# Antibody substitutions against a YCII-related domain protein

A binder to this site on an actinomycete YCII-related domain-containing protein faced a mixed chemical problem. The surface was largely helical, with stretches of alanine, glycine and threonine that offered little to grip. Beside them lay arginines and carboxylates, which are costly to strip of water unless they receive polar partners in return.

The target sequence was: MPFFAVHYTYSEATVPGRDTHRPRHRAWLADQLTAGALVTSGPYTDGSGALLLFRAESAEELRALLADDPFAREQLIDAVRIDEWLPVLGAFTD

The starting antibody Fv was: VH: QVQLVQSGAEVKKPGASVKVSCKAFGYTSTYYVTHWVRQAPGQGLEWVGWITSVDGRTRYAQKFQGRVTMTRDTSISTAYMELSRLRSDDTAVYYCARTYSRGGEKHMSWGQGTMVTVSS VL: DIQMTQSPSSVSASVGDRVTIACQASQYIDTLLNWYQQRPGKAPQLLIYAASLLKSGVPSRFSGSGSGTDFTLTINSLQPEDFATYYCQQFFSGAVTFGGGTKLEIK

This is the structural model for those sequences.
Amino acid sequence: MPFFAVHYTYSEATVPGRDTHRPRHRAWLADQLTAGALVTSGPYTDGSGALLLFRAESAEELRALLADDPFAREQLIDAVRIDEWLPVLGAFTD
Amino acid sequence: QVQLVQSGAEVKKPGASVKVSCKAFGYTSTYYVTHWVRQAPGQGLEWVGWITSVDGRTRYAQKFQGRVTMTRDTSISTAYMELSRLRSDDTAVYYCARTYSRGGEKHMSWGQGTMVTVSS
Amino acid sequence: DIQMTQSPSSVSASVGDRVTIACQASQYIDTLLNWYQQRPGKAPQLLIYAASLLKSGVPSRFSGSGSGTDFTLTINSLQPEDFATYYCQQFFSGAVTFGGGTKLEIK
């Protein structure tokens, strides 16, 4: 099952909304982690966005899954970029 | 909506094994987790373990390590729990519960429960 | 490994009362805690997830709060159908643990 690097872009305008909805967002992430769709995630330290590493059968399936993120549903993400990613060295190889 | 239907009641002797099934009807998702939870008569809820749909990965409560095996067949939307080397204190109702996220909300459906009675 | 301690183990109350049930985790679990209601002879039902988020269809008289290790479930203006057993349940780190339950009985 392929890996995908998902990049969220945030703006300052969405900080209050993201603060309000963060508990629901984190609960959603925890459920994706247990189910095996999410591998790891975290915000960039400068607040500009977040990195989420997923496994999915296709980018299209992953886009459908990401639409359920409470941040996505509340329109709190300025942009989403999805790149198929191949682990070469370190964790998750083979 | 998802409906879970479990296999029927079982009566077993100490030392035997039991395999309980949990078949789902309705909405099908690629990413869901099936939990098994038991409840002895008059007692609280006790988590046995879970199995993921996507890759069949399992996690068991420490108490059941070595005696429980969870499997699934996604082609028929069915999860299984097998408990071996049964003893009288394994007498309980065994529930399956399926969890997944949709619409930004957590969904959870429970089976009707399967009574497993272990007596000599 | 995470232990969940509920208090009280039982409570007697009247219709219209306000009841608070406490749940304490043995270590930090963020807000990754669910509350369940179980009526006699029935499977449990999810009431609140992620400490404070009401499941669709659950009456607004139910509320949850807390983070870290200390959590509460509050029921305002009890109704006859609320007399049941309530369980908290953590889902931090993937392993699951239930509290011992709180039986809510009619006075």
């Amino acid at each position: 099952m392929p890996f995908f690097a998902v990049h969220y872009t945030y703006s300052e305008a969405t900080v209050p909304g993201r603060d309000t909805h963060r508990p629901r967002h984190r609960a959603w992430l925890a459920d994706q982690l247990t189910a095996g769709a999410l591998v790891t995630s975290g915000p960039y330290t400068d607040g500009s966005g977040a990195l989420l590493l997923f496994r999915a059968e296709s980018a299209e399936e992953l886009r459908a899954l990401l639409a359920d993120d409470p941040f996505a549903r509340e329109q709190l993400i300025d942009a989403v970029r999805i790149d198929e990613w191949l682990p070469v060295l370190g964790a998750f190889t083979d | 909506q998802v409906q879970l239907v479990q296999s029927g009641a079982e009566v077993k002797k100490p030392g035997a094994s039991v395999k309980v099934s949990c078949k789902a009807f309705g909405y099908t998702s690629t990413y869901y987790v099936t939990h098994w939870v038991r409840q002895a008569p008059g007692q609280g809820l006790e988590w046995v373990g879970w199995i993921t749909s996507v890759d069949g990965r399992t996690r068991y409560a420490q108490k059941f390590q070595g005696r429980v095996t969870m499997t699934r067949d996604t082609s028929i939307s069915t999860a299984y729990m097998e408990l071996s080397r049964l003893r009288s204190d394994d007498t309980a109702v065994y529930y399956c519960a399926r969890t997944y996220s949709r619409g930004g909300e957590k969904h959870m459906s429970w089976g009707q429960g399967t009574m497993v009675t272990v007596s000599s | 490994d995470i232990q969940m301690t509920q208090s009280p183990s039982s409570v007697s109350a009247s219709v219209g009362d306000r009841v608070t049930i406490a749940c304490q985790a043995s270590q930090y679990i963020d807000t990754l805690l669910n509350w369940y209601q179980q009526r006699p002879g029935k499977a449990p039902q999810l009431l609140i997830y992620a400490a404070s988020l009401l499941k669709s269809g659950v009456p607004s008289r139910f509320s949850g709060s807390g983070s870290g290790t200390d959590f509460t479930l509050t029921i305002n203006s009890l109704q006859p159908e609320d007399f049941a057993t309530y369980y908290c349940q953590q889902f931090f780190s993937g392993a699951v643990t239930f509290g011992g339950g709180t039986k809510l009985e009619i006075k």

Residues are numbered sequentially along each chain, not by an antibody convention. Nothing was measured: the structures came from a prediction model, and every effect on binding from its scoring of the interface.

In the starting complex, CDR-H1 and CDR-H2 gathered around target Thr34 to Ala37, where a helix ran into a loop. The light chain lay along the earlier turns of that helix, and CDR-H3 reached target Asp31, Asp68 and Arg73. Each mutant was compared with the template, meaning the best design up to that point.

## CDR-L1 against the helix

Light L32P replaced a leucine that rested on target Ala27 and Ala30. Predicted binding was essentially unchanged, and the leucine stayed. Proline made no steady contact, and the salt bridge from light Asp30 to target Arg26 was among the interactions lost. However, light Tyr49 now reached target Ala27 and light Leu53 reached target Pro23, so new packing may have offset the losses.

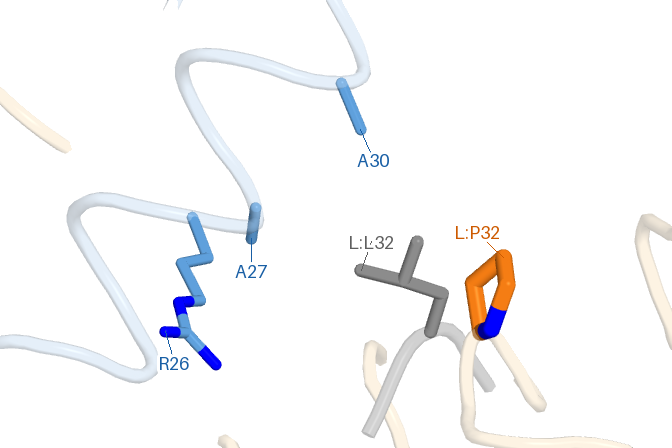
Light L32P is shown with target Arg26, Ala27 and Ala30, the old side chain in gray, the new one in orange and the target residues in blue. Each close-up shows one of several predicted models, with close polar atoms joined by dashes; some don't hold up in repeat predictions, and the text doesn't count them.

## The heavy chain around the end of the helix

Heavy S101Y altered a CDR-H3 serine that hydrogen-bonded to target Asp31. The mutant was far superior by the score and became the template. Tyrosine kept that bond while packing against target Trp28, Asp31 and Asp68, and the backbone of heavy Gly104 gained a hydrogen bond to target Arg24. The ring probably covered surface that serine was too small to reach.

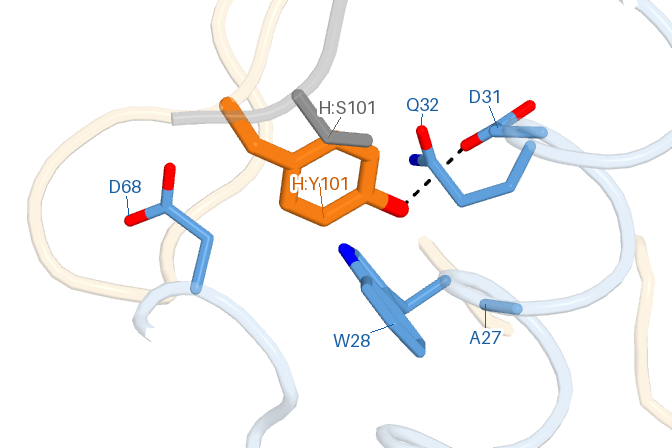
Heavy S101Y is shown among target Trp28, Asp31 and Asp68.

Heavy Y101K exchanged that tyrosine, with its contacts to target Trp28, Asp31 and Asp68, for lysine. Predicted binding was sharply reduced. The model could not place this complex with confidence, leaving no contacts to interpret. A positive charge might seem suited to the nearby aspartates, but a flexible chain apparently could not stand in for the ring.

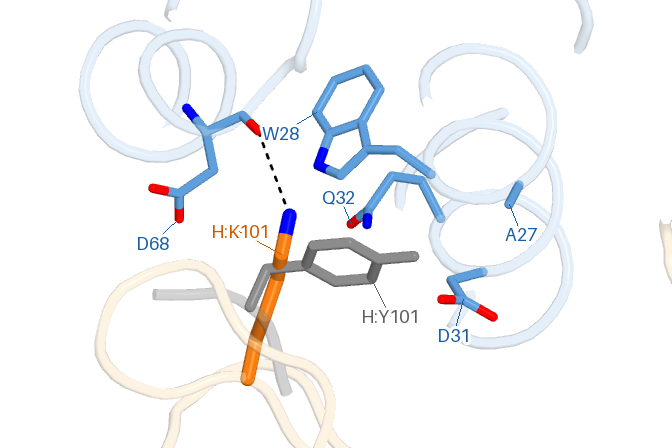
Heavy Y101K is shown with target Trp28, Asp31 and Asp68.

In CDR-H1, heavy Y31N replaced a tyrosine that lay against target Ala37 and Leu65 and hydrogen-bonded to target Glu61 and the Arg55 backbone. This mutant was less likely to bind, by the model, and was set aside. Asparagine only grazed Leu65, suggesting that it was too short and polar to cover the patch.

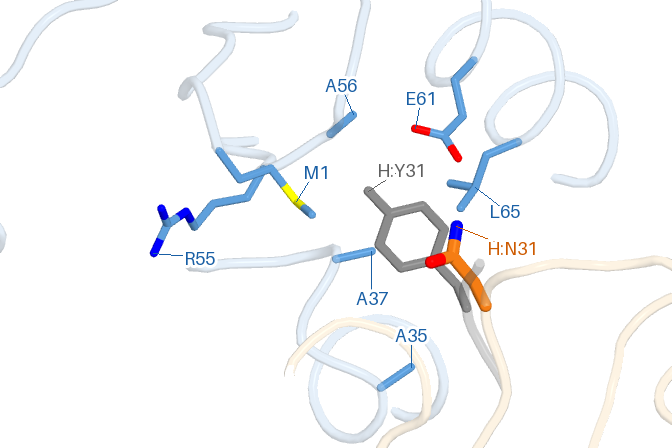
Heavy Y31N appears beside target Ala37, Arg55, Glu61 and Leu65.

Heavy Y101N put an amide where the CDR-H3 tyrosine met target Trp28, Asp31 and Asp68. The substitution was predicted to weaken binding, so tyrosine remained. Asparagine still touched Trp28 and hydrogen-bonded to Asp31, though it no longer reached Asp68. As with serine, the hydrogen bond seemed insufficient without a broader packing face.

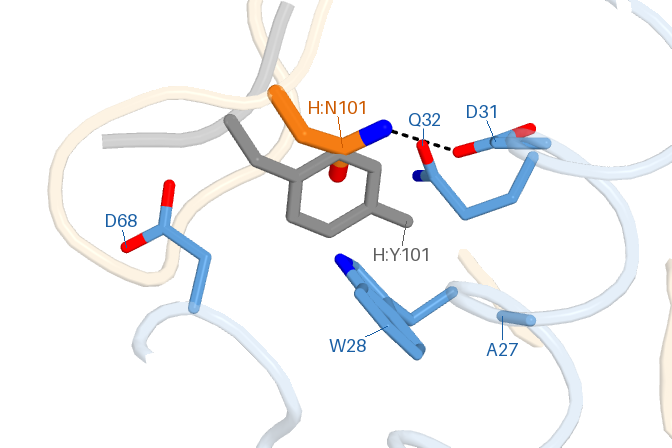
Heavy Y101N is drawn with target Trp28, Asp31 and Asp68.

## The glycine turn of CDR-H3

Heavy G104S added a side chain to a glycine whose backbone hydrogen-bonded to target Arg24 and Asp68. The mutant was level with the template by the score and was not carried forward. Serine lost the Arg24 bond but kept the one to Asp68, also bonded to the Asp68 backbone, and packed against target Arg73. There appeared to be room for a small residue, though no net benefit.

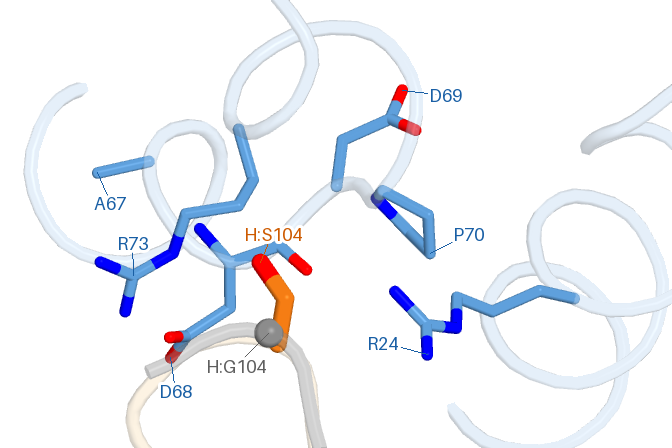
Heavy G104S is shown near target Arg24, Asp68 and Arg73.

Heavy G104V placed a branched hydrocarbon at the same glycine, between target Arg24 and Asp68. Predicted binding was reduced. Valine packed against target Arg24, Pro70 and Arg73, but the glycine's hydrogen bonds were gone, and heavy Tyr101 and Gly103 both lost contact with target Asp68. The added bulk probably shifted the loop off that aspartate.

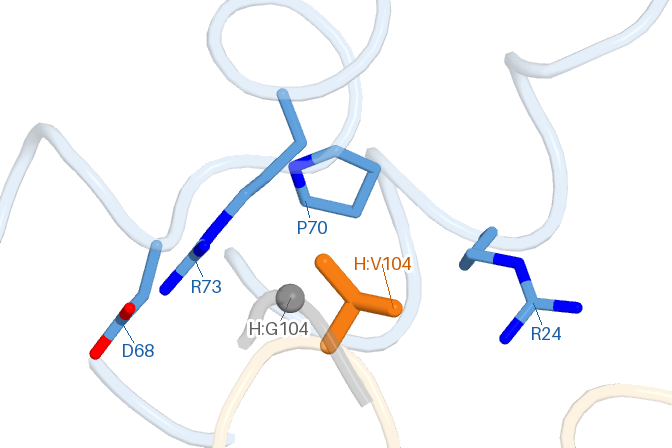
Heavy G104V appears with target Arg24, Asp68, Pro70 and Arg73.

Heavy G104E introduced a carboxylate where the glycine backbone met target Arg24 and Asp68. It was inferior by the score, and the template kept glycine. Glutamate formed a salt bridge with Arg24, but also approached the like charge of target Glu74. Heavy Tyr101 and Gly103 again let go of Asp68, so loop displacement, perhaps with some repulsion, seemed to outweigh the new ion pair.

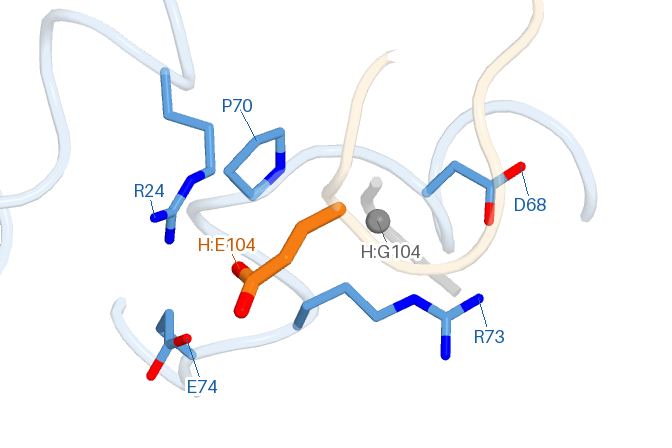
Heavy G104E is drawn among target Arg24, Asp68, Arg73 and Glu74.

## The flanks at CDR-H1 and CDR-L2

Heavy Y31F removed the hydroxyl from the tyrosine that packed against target Ala37 and Leu65 and bonded to target Glu61 and the Arg55 backbone. Predicted binding was improved, and this mutant became the template. Phenylalanine gave up those hydrogen bonds but extended its packing to target Met1, Ala35, Gly36 and Ala56. Elsewhere, light Thr31 met target Pro23, and heavy Gly104 lost its bond to target Arg24. With no hydroxyl to satisfy, the ring may have settled more fully into this mostly nonpolar patch.

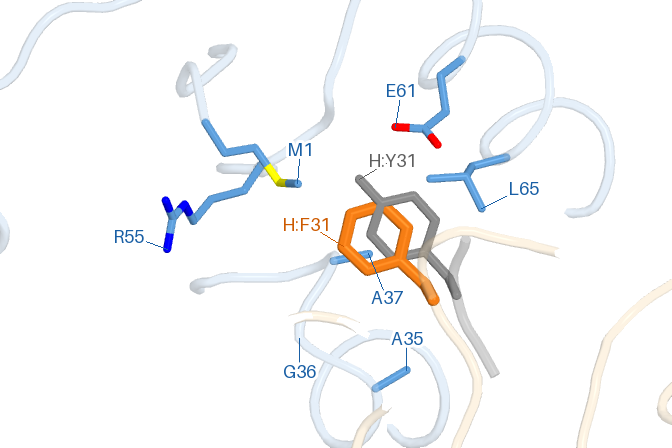
Heavy Y31F is shown with target Met1, Ala35, Gly36, Ala37, Glu61 and Leu65.

On the other flank, light L53V shortened a CDR-L2 leucine that leaned on target Arg24. The model made this mutant more likely to bind, and it took over as the template. Valine still touched Arg24, and the new contacts arose in CDR-H3: heavy Tyr101 hydrogen-bonded to the backbone of target Ala27 and Trp28, and heavy Gly104 regained its bond to Arg24. The smaller side chain may have acted indirectly, letting that loop seat more closely.

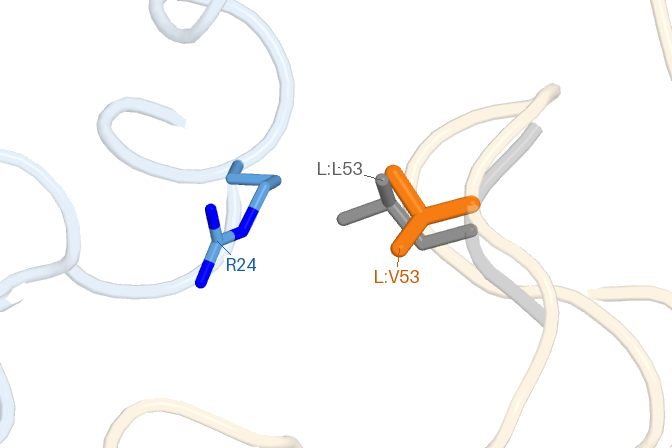
Light L53V is shown next to target Arg24.

Heavy Y32I changed a CDR-H1 tyrosine that only brushed target Ala35. The score scarcely separated mutant from template, and tyrosine was retained. Isoleucine had no persistent contact, while the bonds from heavy Tyr101 to target Ala27 and from heavy Gly104 to target Arg24 dropped out. Neither this side chain nor those particular bonds seemed decisive.

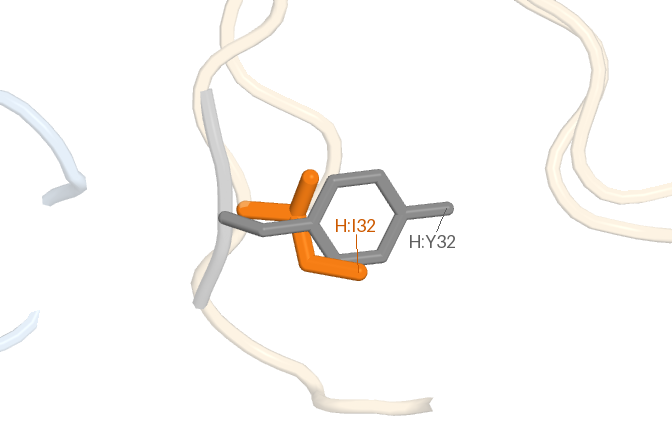
Heavy Y32I is shown with no target residue near enough to be drawn.

## CDR-H3 and the target aspartates

Heavy Y101H replaced the tyrosine that now packed against target Trp28, Asp31 and Asp68 and bonded to Asp31 and the helix backbone. Predicted binding was about the same, and the template stood. Histidine kept the packing on Trp28 and Asp31 and the Asp31 hydrogen bond. Asparagine had made the same contacts in an earlier template, so contacts alone did not explain their different outcomes. A flat aromatic face may have been what histidine and tyrosine had in common.

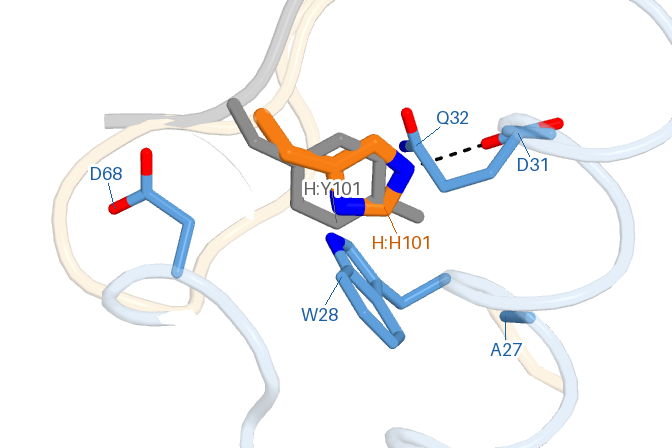
Heavy Y101H appears among target Ala27, Trp28, Asp31 and Asp68.

Heavy K106H altered the lysine that formed a salt bridge with target Asp31. The mutant was inferior by the score and was dropped. Histidine hardly reached the aspartate, and the bonds from heavy Tyr101 to target Ala27 and heavy Gly104 to target Arg24 were lost. Being shorter and mostly neutral, histidine probably could not replace the ion pair.

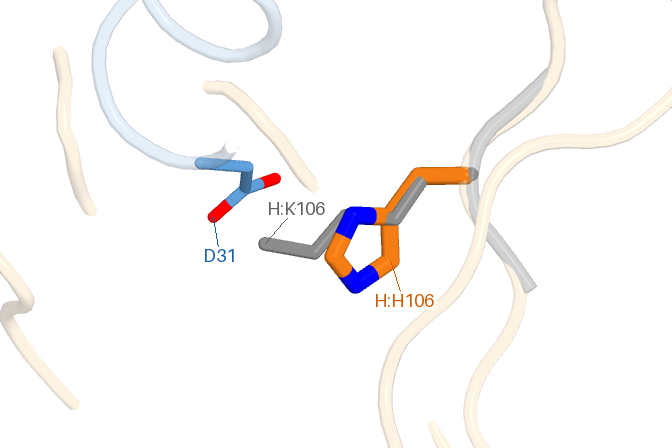
Heavy K106H is drawn beside target Asp31.

Heavy G104Y put an aromatic ring on the glycine that bonded through its backbone to target Arg24 and Asp68. This was predicted to weaken binding, and glycine stayed. Tyrosine kept the Arg24 bond and lay against target Ala67 and Arg73, but the Asp68 bond disappeared, as did those from heavy Gly103 to target Asp68 and Arg73. As with valine and glutamate, side-chain packing seemed to come at the expense of the loop's backbone contacts.

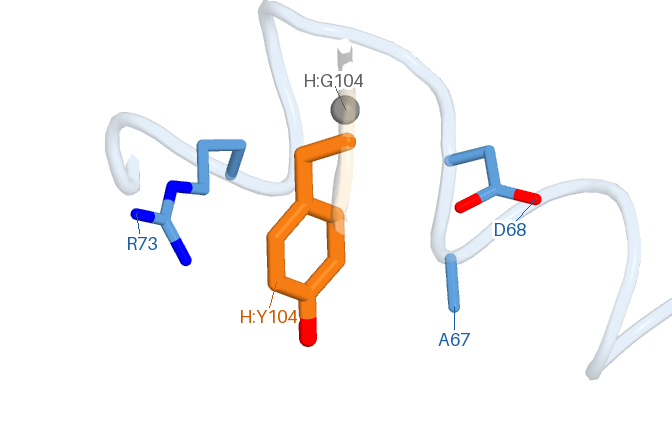
Heavy G104Y is shown with target Ala67, Asp68 and Arg73.

Heavy R102S replaced an arginine in glancing contact with target Asp68. Predicted binding was effectively unchanged, and the substitution was not kept. Serine touched Asp68 just as lightly, suggesting that the arginine's charge had contributed little despite the nearby carboxylate.

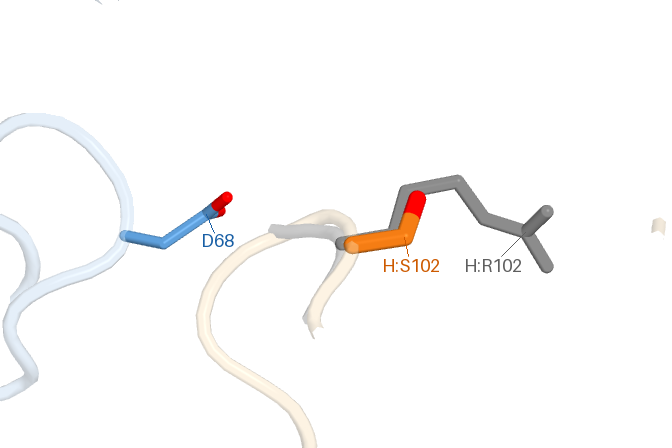
Heavy R102S appears next to target Asp68.

## The whole interface

The best design carried heavy Y31F, heavy S101Y and light L53V. It was far superior to the starting antibody by the score, and its interface was predicted with confidence.

Its sequence was: VH: QVQLVQSGAEVKKPGASVKVSCKAFGYTSTFYVTHWVRQAPGQGLEWVGWITSVDGRTRYAQKFQGRVTMTRDTSISTAYMELSRLRSDDTAVYYCARTYYRGGEKHMSWGQGTMVTVSS VL: DIQMTQSPSSVSASVGDRVTIACQASQYIDTLLNWYQQRPGKAPQLLIYAASVLKSGVPSRFSGSGSGTDFTLTINSLQPEDFATYYCQQFFSGAVTFGGGTKLEIK

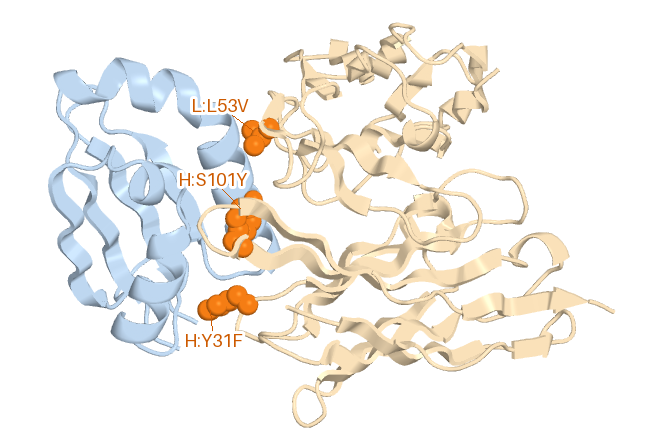
The final complex is shown with the target in pale blue, the binder in pale orange and the side chains that differ from the start as orange spheres.

The predictions favored aromatic rings at heavy positions 101 and 31. At 101, the ring needed to cover target Trp28 and offer a hydrogen bond to target Asp31; tyrosine and histidine served comparably, whereas serine, asparagine and lysine were inferior. At 31, phenylalanine suited the patch around target Ala35 to Ala37 better than tyrosine, and asparagine suited it least. Valine was preferred to leucine at light 53, beside target Arg24, and lysine to histidine at heavy 106, opposite target Asp31.

Heavy Val33, Trp50 and Thr52 supplied further packing around target Thr34 and Ala35, although they were never varied. Light 32, heavy 32 and heavy 102 each tolerated the one substitution tried. Heavy 104 was best kept small, as glycine or serine. The predictions argued against branched or bulky residues there, even one that added a salt bridge, probably because they pulled the CDR-H3 backbone away from target Asp68.